Substitutions in a minibinder against PqqD

The target is the pyrroloquinoline quinone biosynthesis peptide chaperone PqqD from Pseudomonadota.

Target sequence: MSAAPSLAPQVRLRHDAARGQWVLLAPERVVVLDEVAHAILSRLDGRTTIDGIAAALAREYEAPPAEIAADVREALEDLHRKGLVRL

Starting binder sequence: RIRILNLKELFAAIEKMIEKGVDSPDEIEEILEYFYDAVVVSKNFSDEEKAAFLAKIVDLIERIDAQR

Co-folded model of the target and the binder:
């Protein structure tokens, strides 16, 4: 329940320096990330809870922690339904 | 803002980059090599689909190499 989220086993986070963007590679698809999605996903280490991720992002973006936490949960739940993230 | 591309959409995007000249050929080829390996071991594609995807990946890599 309070588990720390992680990328699904075969999913890889890659930097595309030429286009200045980050992508997730999965066996049958590529997910092109915006800045916020990358910020969330770069903190998925299997040891940081969703609330911990949200707190760090709220500090980084100087934004209300509760709003960040809601956005993080919504994004991670969507990626989980798509098979990209383990919760 | 998050966009999910299937393999056919990915290949189309790479073709557009080739038309304009690929800025980071090594990085694009690393992505193509990931999918080459993923297609080889896939349990979700038929043998015919795998053959088509693998041939396309090789074609794209060769076209990128030709621009170097």

Every structure and effect on binding described here is a computed estimate, not a measurement.

1. Phe35Gln, in the binder's second helix, ranks far higher than the starting design. The phenylalanine lies against target Leu25 and the stretch from Pro27 to Val30, whereas glutamine hydrogen-bonds to the backbone of target Ala26, Glu28 and Arg29. This turn probably exposes polar backbone groups that an amide can satisfy and an aromatic ring cannot. The variant becomes the template, the design on which further substitutions are made.

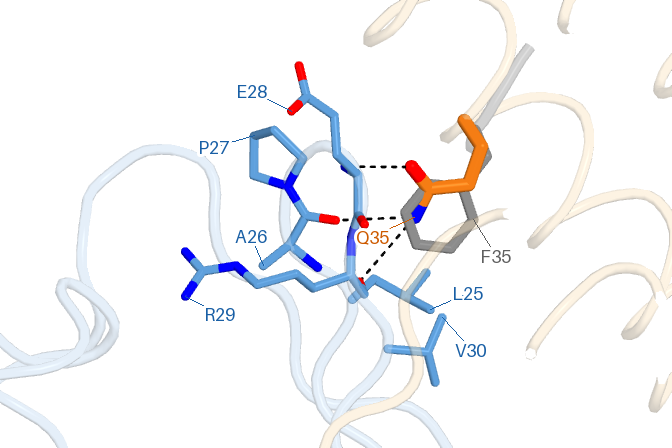
Phe35Gln beside target Leu25 to Val30, with the old side chain in gray, the new one in orange and target residues in blue. Each close-up shows one of several predicted models, with close polar atoms joined by dashes; some don't hold up in repeat predictions, and the text doesn't count them.

2. Arg3Ser/Tyr34Gln is predicted to impair binding severely. In the template, binder Arg3 pairs its strand backbone with target Val32 and rests against it. Tyr34, in the binder's second helix, hydrogen-bonds to the backbone of target Gln10 and Leu25 and covers Leu25, Ala26 and Pro27. Smaller side chains may give up this packing, but the variant cannot be placed reliably on the target, and neither substitution can be blamed alone.

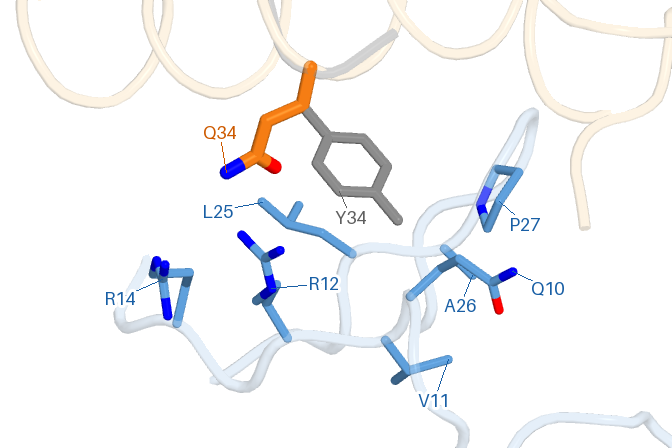
Tyr34Gln laid onto the template's pose, near target Gln10, Leu25, Ala26 and Pro27.

3. With Arg1Gly/Ile2Asn at its N-terminus, the binder is predicted to bind much more tightly. Position 1 keeps its backbone hydrogen bond to target Asp34, which requires no side chain. Asn2 preserves isoleucine's contact with target Val31, adds Leu33 and hydrogen-bonds to the Asp34 backbone. That bond plausibly secures the end of the binder's strand, although the two substitutions are not tested separately. Both enter the template.

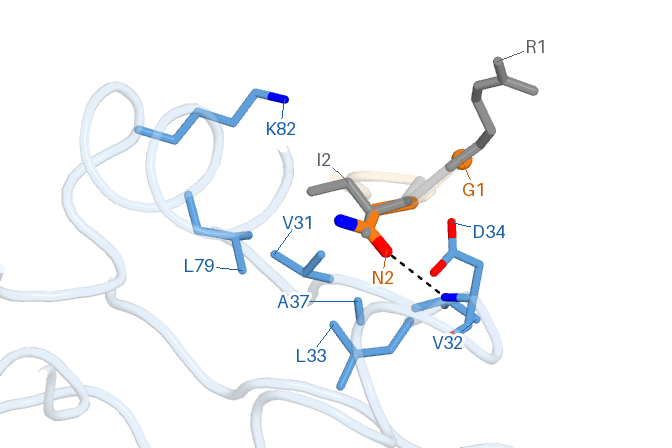
Arg1Gly/Ile2Asn alongside target Val31, Val32, Leu33 and Asp34.

4. Glu30Thr leaves predicted binding essentially unchanged. The glutamate, in the binder's second helix, forms a salt bridge with target Arg14, which the shorter threonine only grazes. The ion pair seems to contribute little overall, as is common when water competes for both charges. The template keeps Glu30.

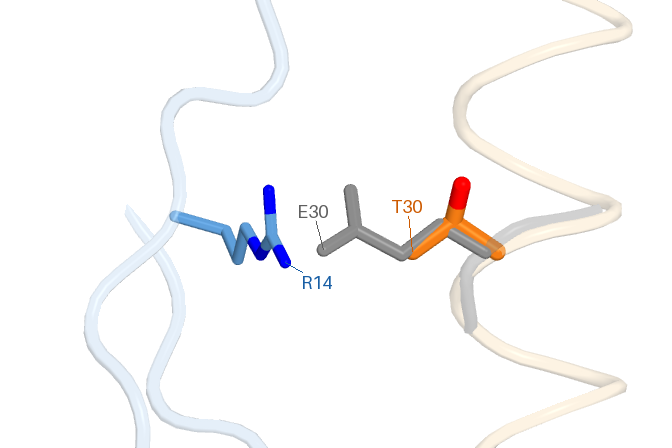
Glu30Thr opposite target Arg14.

5. The predicted effect of Asn2Leu/Ile4Asp is strongly negative. Binder Leu2 touches target Val31, Leu33 and Leu79 but cannot make asparagine's hydrogen bond to Asp34. In the binder's strand, Ile4 lies against target Arg29, Val31 and Lys82; aspartate retains Val31 and forms a salt bridge with Arg29, but loses Lys82. The new contacts apparently fail to repay these losses, though each substitution's share is unknown. Neither is kept.

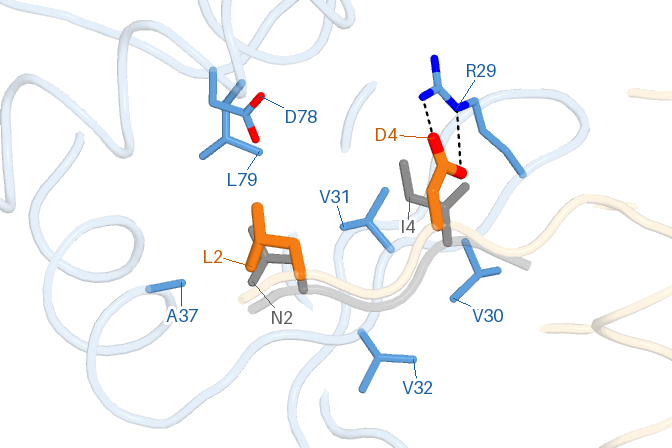
Asn2Leu/Ile4Asp near target Arg29, Val31 and Leu79.

6. Asn6Tyr ranks far below the template. Asn6, in the loop after the binder's strand, makes only glancing contact with target Glu28. Tyrosine hydrogen-bonds to target Asp16 and leans on Val30, but the binder now sits in a different pose. The bulky ring may be incompatible with the original arrangement, so its contacts cannot be read as simple additions.

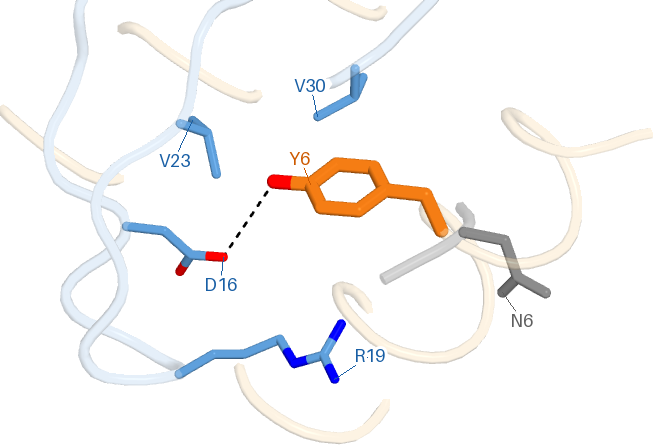
Asn6Tyr, with the old binder laid onto the new pose, near target Asp16, Arg19, Val23 and Val30.

7. Arg3Phe is predicted to diminish binding. Like arginine, phenylalanine at this strand position makes both a backbone pairing and a packing contact with target Val32. Next door, however, binder Asn2 loses its contact with target Val31. A small disturbance of the N-terminus could account for the result, since the contacts at position 3 do not. Arg3 stays.

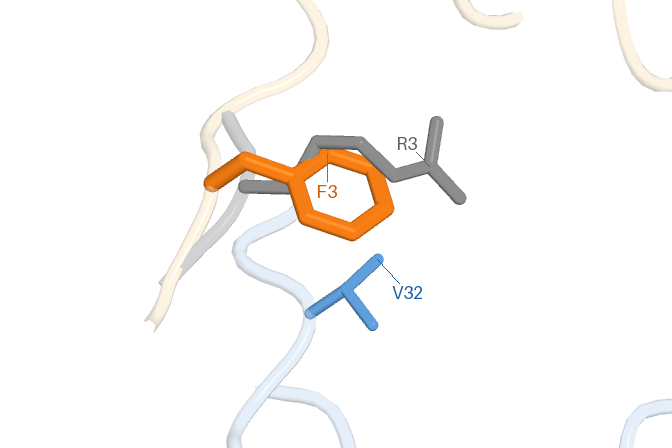
Arg3Phe against target Val32.

8. The Asn2Glu variant is predicted to bind much more weakly. Glutamate still touches target Val31, and it gains Leu79 and a salt bridge with Lys82. In exchange it gives up Leu33 and the hydrogen bond to the Asp34 backbone, and it approaches the negative charge of target Asp78. The missing bond is a likely cause, perhaps compounded by repulsion.

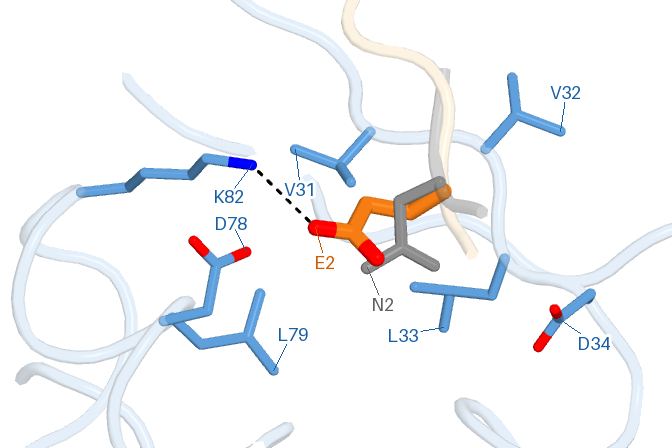
Asn2Glu among target Val31, Leu33, Asp34, Asp78, Leu79 and Lys82.

9. Leu5Arg has a large negative predicted effect. The binder's strand keeps its backbone pairing with target Val30, and arginine adds packing against Val32. It also brings a positive charge close to target Arg19, while binder Asn2 slips off target Val31. Repulsion and a loosened N-terminus probably outweigh the extra packing, and the template is unchanged.

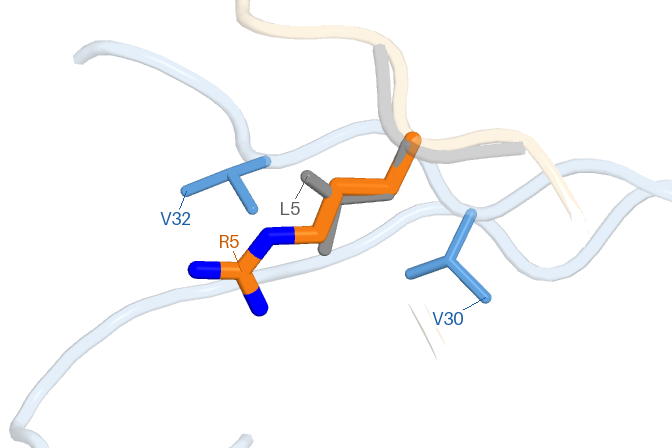
Leu5Arg beside target Val30 and Val32.

10. Leu5Trp, at the same position, ranks lower than the template. The backbone hydrogen bond to target Val30 persists and no contact is gained, so the contacts do not explain the decline. The large ring may simply fit less well than leucine, with its lack of charge making it less costly than arginine.

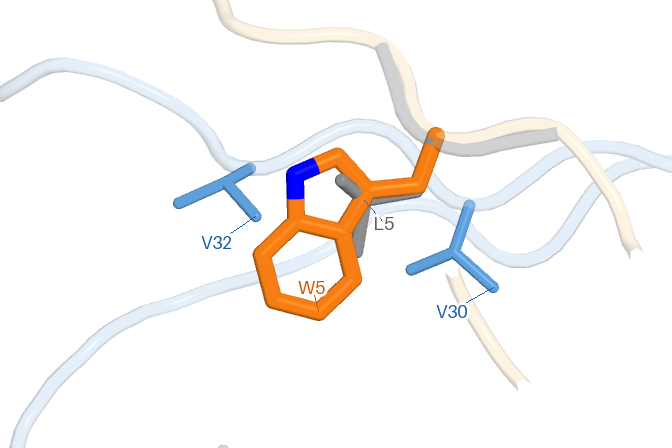
Leu5Trp beside target Val30 and Val32.

11. Ser24Leu is predicted to impair binding. Serine, in the loop before the binder's second helix, only brushes target Asp16 and Ala18, and leucine finds no lasting partner. Binder Pro25 now meets target Ala18, and binder Glu27 no longer lies close to the like-charged target Asp16, but neither change looks harmful. Serine often caps the start of a helix, so the cost may arise within the binder. Ser24 is retained.

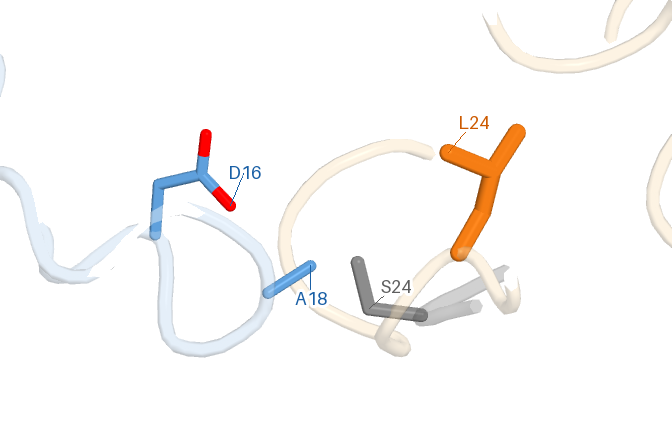
Ser24Leu near target Asp16 and Ala18.

12. Leu7Lys/Phe45Lys ranks far lower than the template. Leu7, in the binder's first helix, and Phe45, in a later loop, both press against target Glu28. Lysines might seem natural partners for that glutamate, yet the variant yields no dependable model of the complex. The original hydrophobic side chains may support the binder's fold as well as the interface, although their individual roles are unresolved.

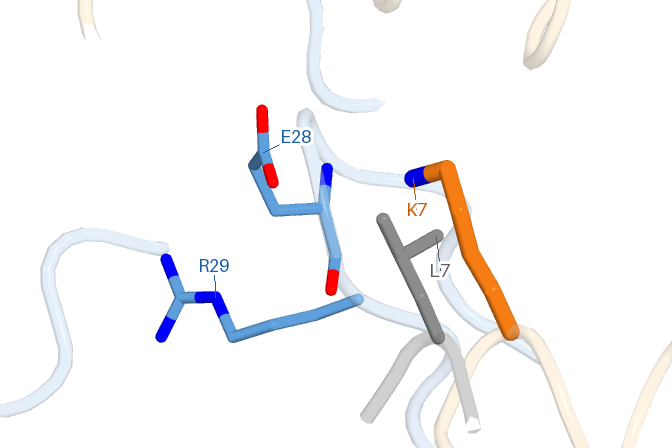
Leu7Lys near target Glu28 and Arg29.

13. With Ile4Ala, the binder is predicted to bind more weakly. Isoleucine spans target Arg29, Val31 and Lys82, while alanine scarcely reaches Val30 and Val31. Binder Asn2 also loses contact with target Val31. The site appears to reward nonpolar bulk, which can meet both the valine and the hydrocarbon stems of arginine and lysine. This agrees with step 5, and Ile4 remains.

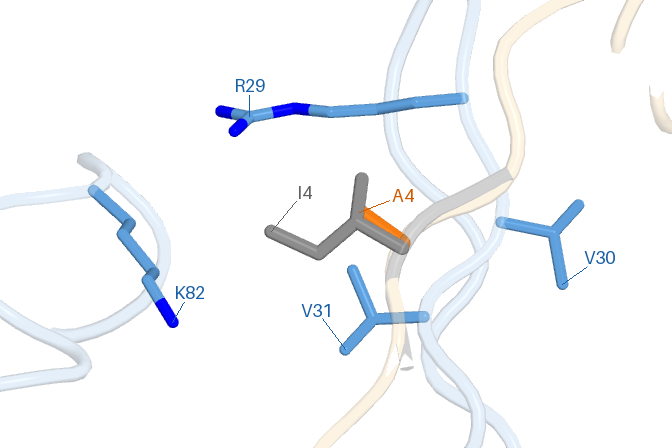
Ile4Ala facing target Arg29, Val30, Val31 and Lys82.

14. Leu5Trp/Glu30Gln is predicted to diminish binding sharply. Binder Trp5 again keeps the backbone bond to target Val30, while Gln30 loses the salt bridge to target Arg14 and makes no stable contact instead. The pair fares worse than Leu5Trp alone, suggesting that glutamine adds a cost in this background. The lost salt bridge is an incomplete explanation, because threonine gives it up without penalty in step 4.

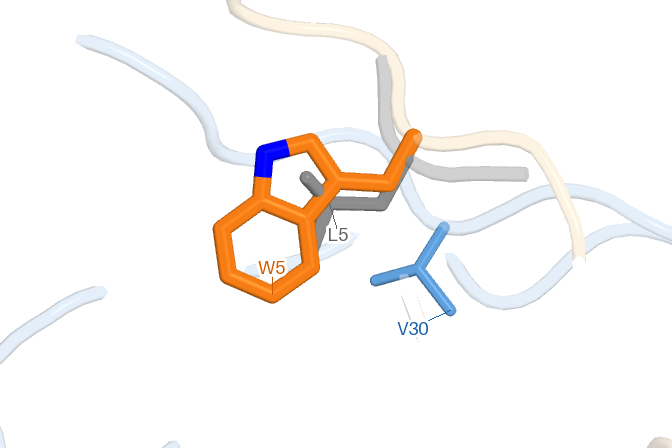
Leu5Trp, from the double substitution, next to target Val30.

15. For Asn2Lys, the predicted effect is strongly negative. Lysine touches target Val31 and Leu79 and forms a salt bridge with Asp78, and binder Gly1 gains a backbone pairing with target Asp34. Asparagine's own bond to Asp34 and its contact with Leu33 disappear. Since both charges do poorly here, these losses, shared with glutamate in step 8, are the likeliest cause. Asn2 stays.

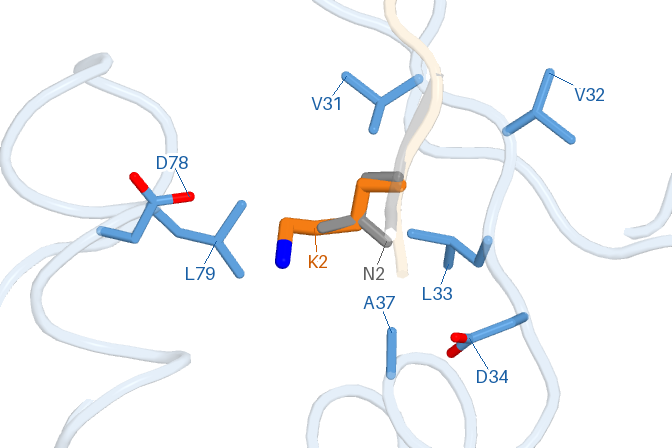
Asn2Lys among target Val31, Leu33, Asp34, Asp78 and Leu79.

16. Glu27Leu, in the binder's second helix, is predicted to improve binding. Glutamate hydrogen-bonds to the backbone of target Ala17 but sits near the negative Asp16. Leucine trades that bond for packing against target Arg14 and Asp16, and binder Asp23 gains a salt bridge with target Arg19. Relief of repulsion, together with the new contacts, probably explains the gain. The substitution joins the template.

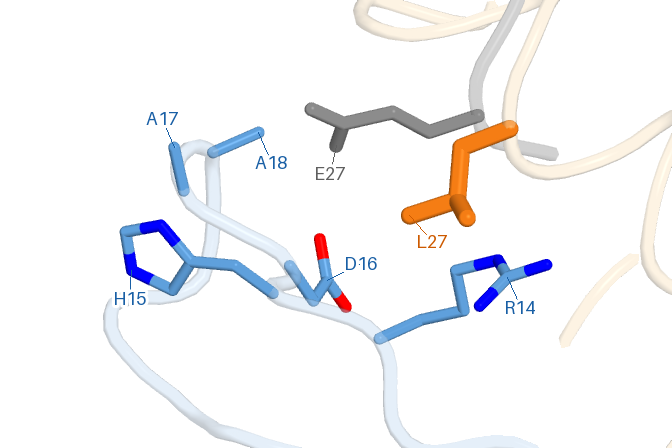
Glu27Leu against target Arg14 to Ala18.

The best design overall carries Arg1Gly/Ile2Asn/Glu27Leu/Phe35Gln and ranks far higher than the starting design.

Final binder sequence: GNRILNLKELFAAIEKMIEKGVDSPDLIEEILEYQYDAVVVSKNFSDEEKAAFLAKIVDLIERIDAQR

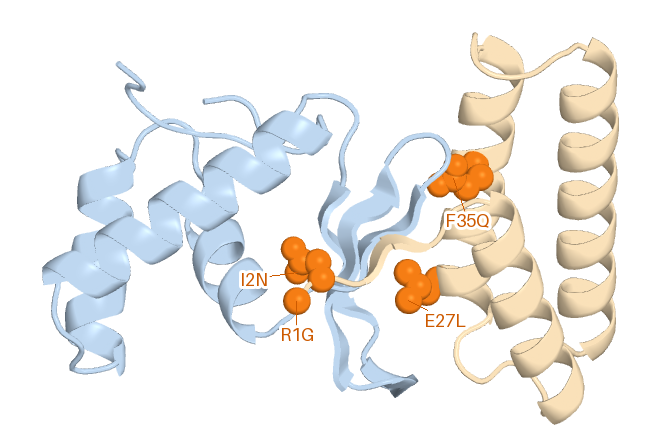
The final complex, with the target in pale blue, the binder in pale orange and side chains that differ from the start as orange spheres.

Against PqqD, the predictions favor a short binder strand whose positions 3 and 5 pair with the backbone of target Val32 and Val30. Side chains matter even where this pairing survives: arginine is preferred to phenylalanine at position 3, isoleucine to alanine at 4, and leucine to tryptophan or arginine at 5. The predictions also favor neutral amides that reach the target's backbone, with binder Asn2 meeting Asp34 and binder Gln35 meeting the turn from Ala26 to Arg29.

Around these hydrogen bonds, the favored design packs uncharged side chains onto the target. Binder Leu27 suits the surface at target Arg14 and Asp16. Binder Tyr34, over target Leu25 to Pro27, and binder Leu7 and Phe45, at target Glu28, appear worth keeping, although the evidence comes from double substitutions. Serine is preferred to leucine at binder position 24, while position 30 accepts glutamate or threonine.

The predictions disfavor like charges near target Asp16 or Arg19, either charge at binder position 2, and the aromatic residues tried at positions 3, 5 and 6. They also weigh against buying a salt bridge at the price of existing packing and a hydrogen bond to the target's backbone.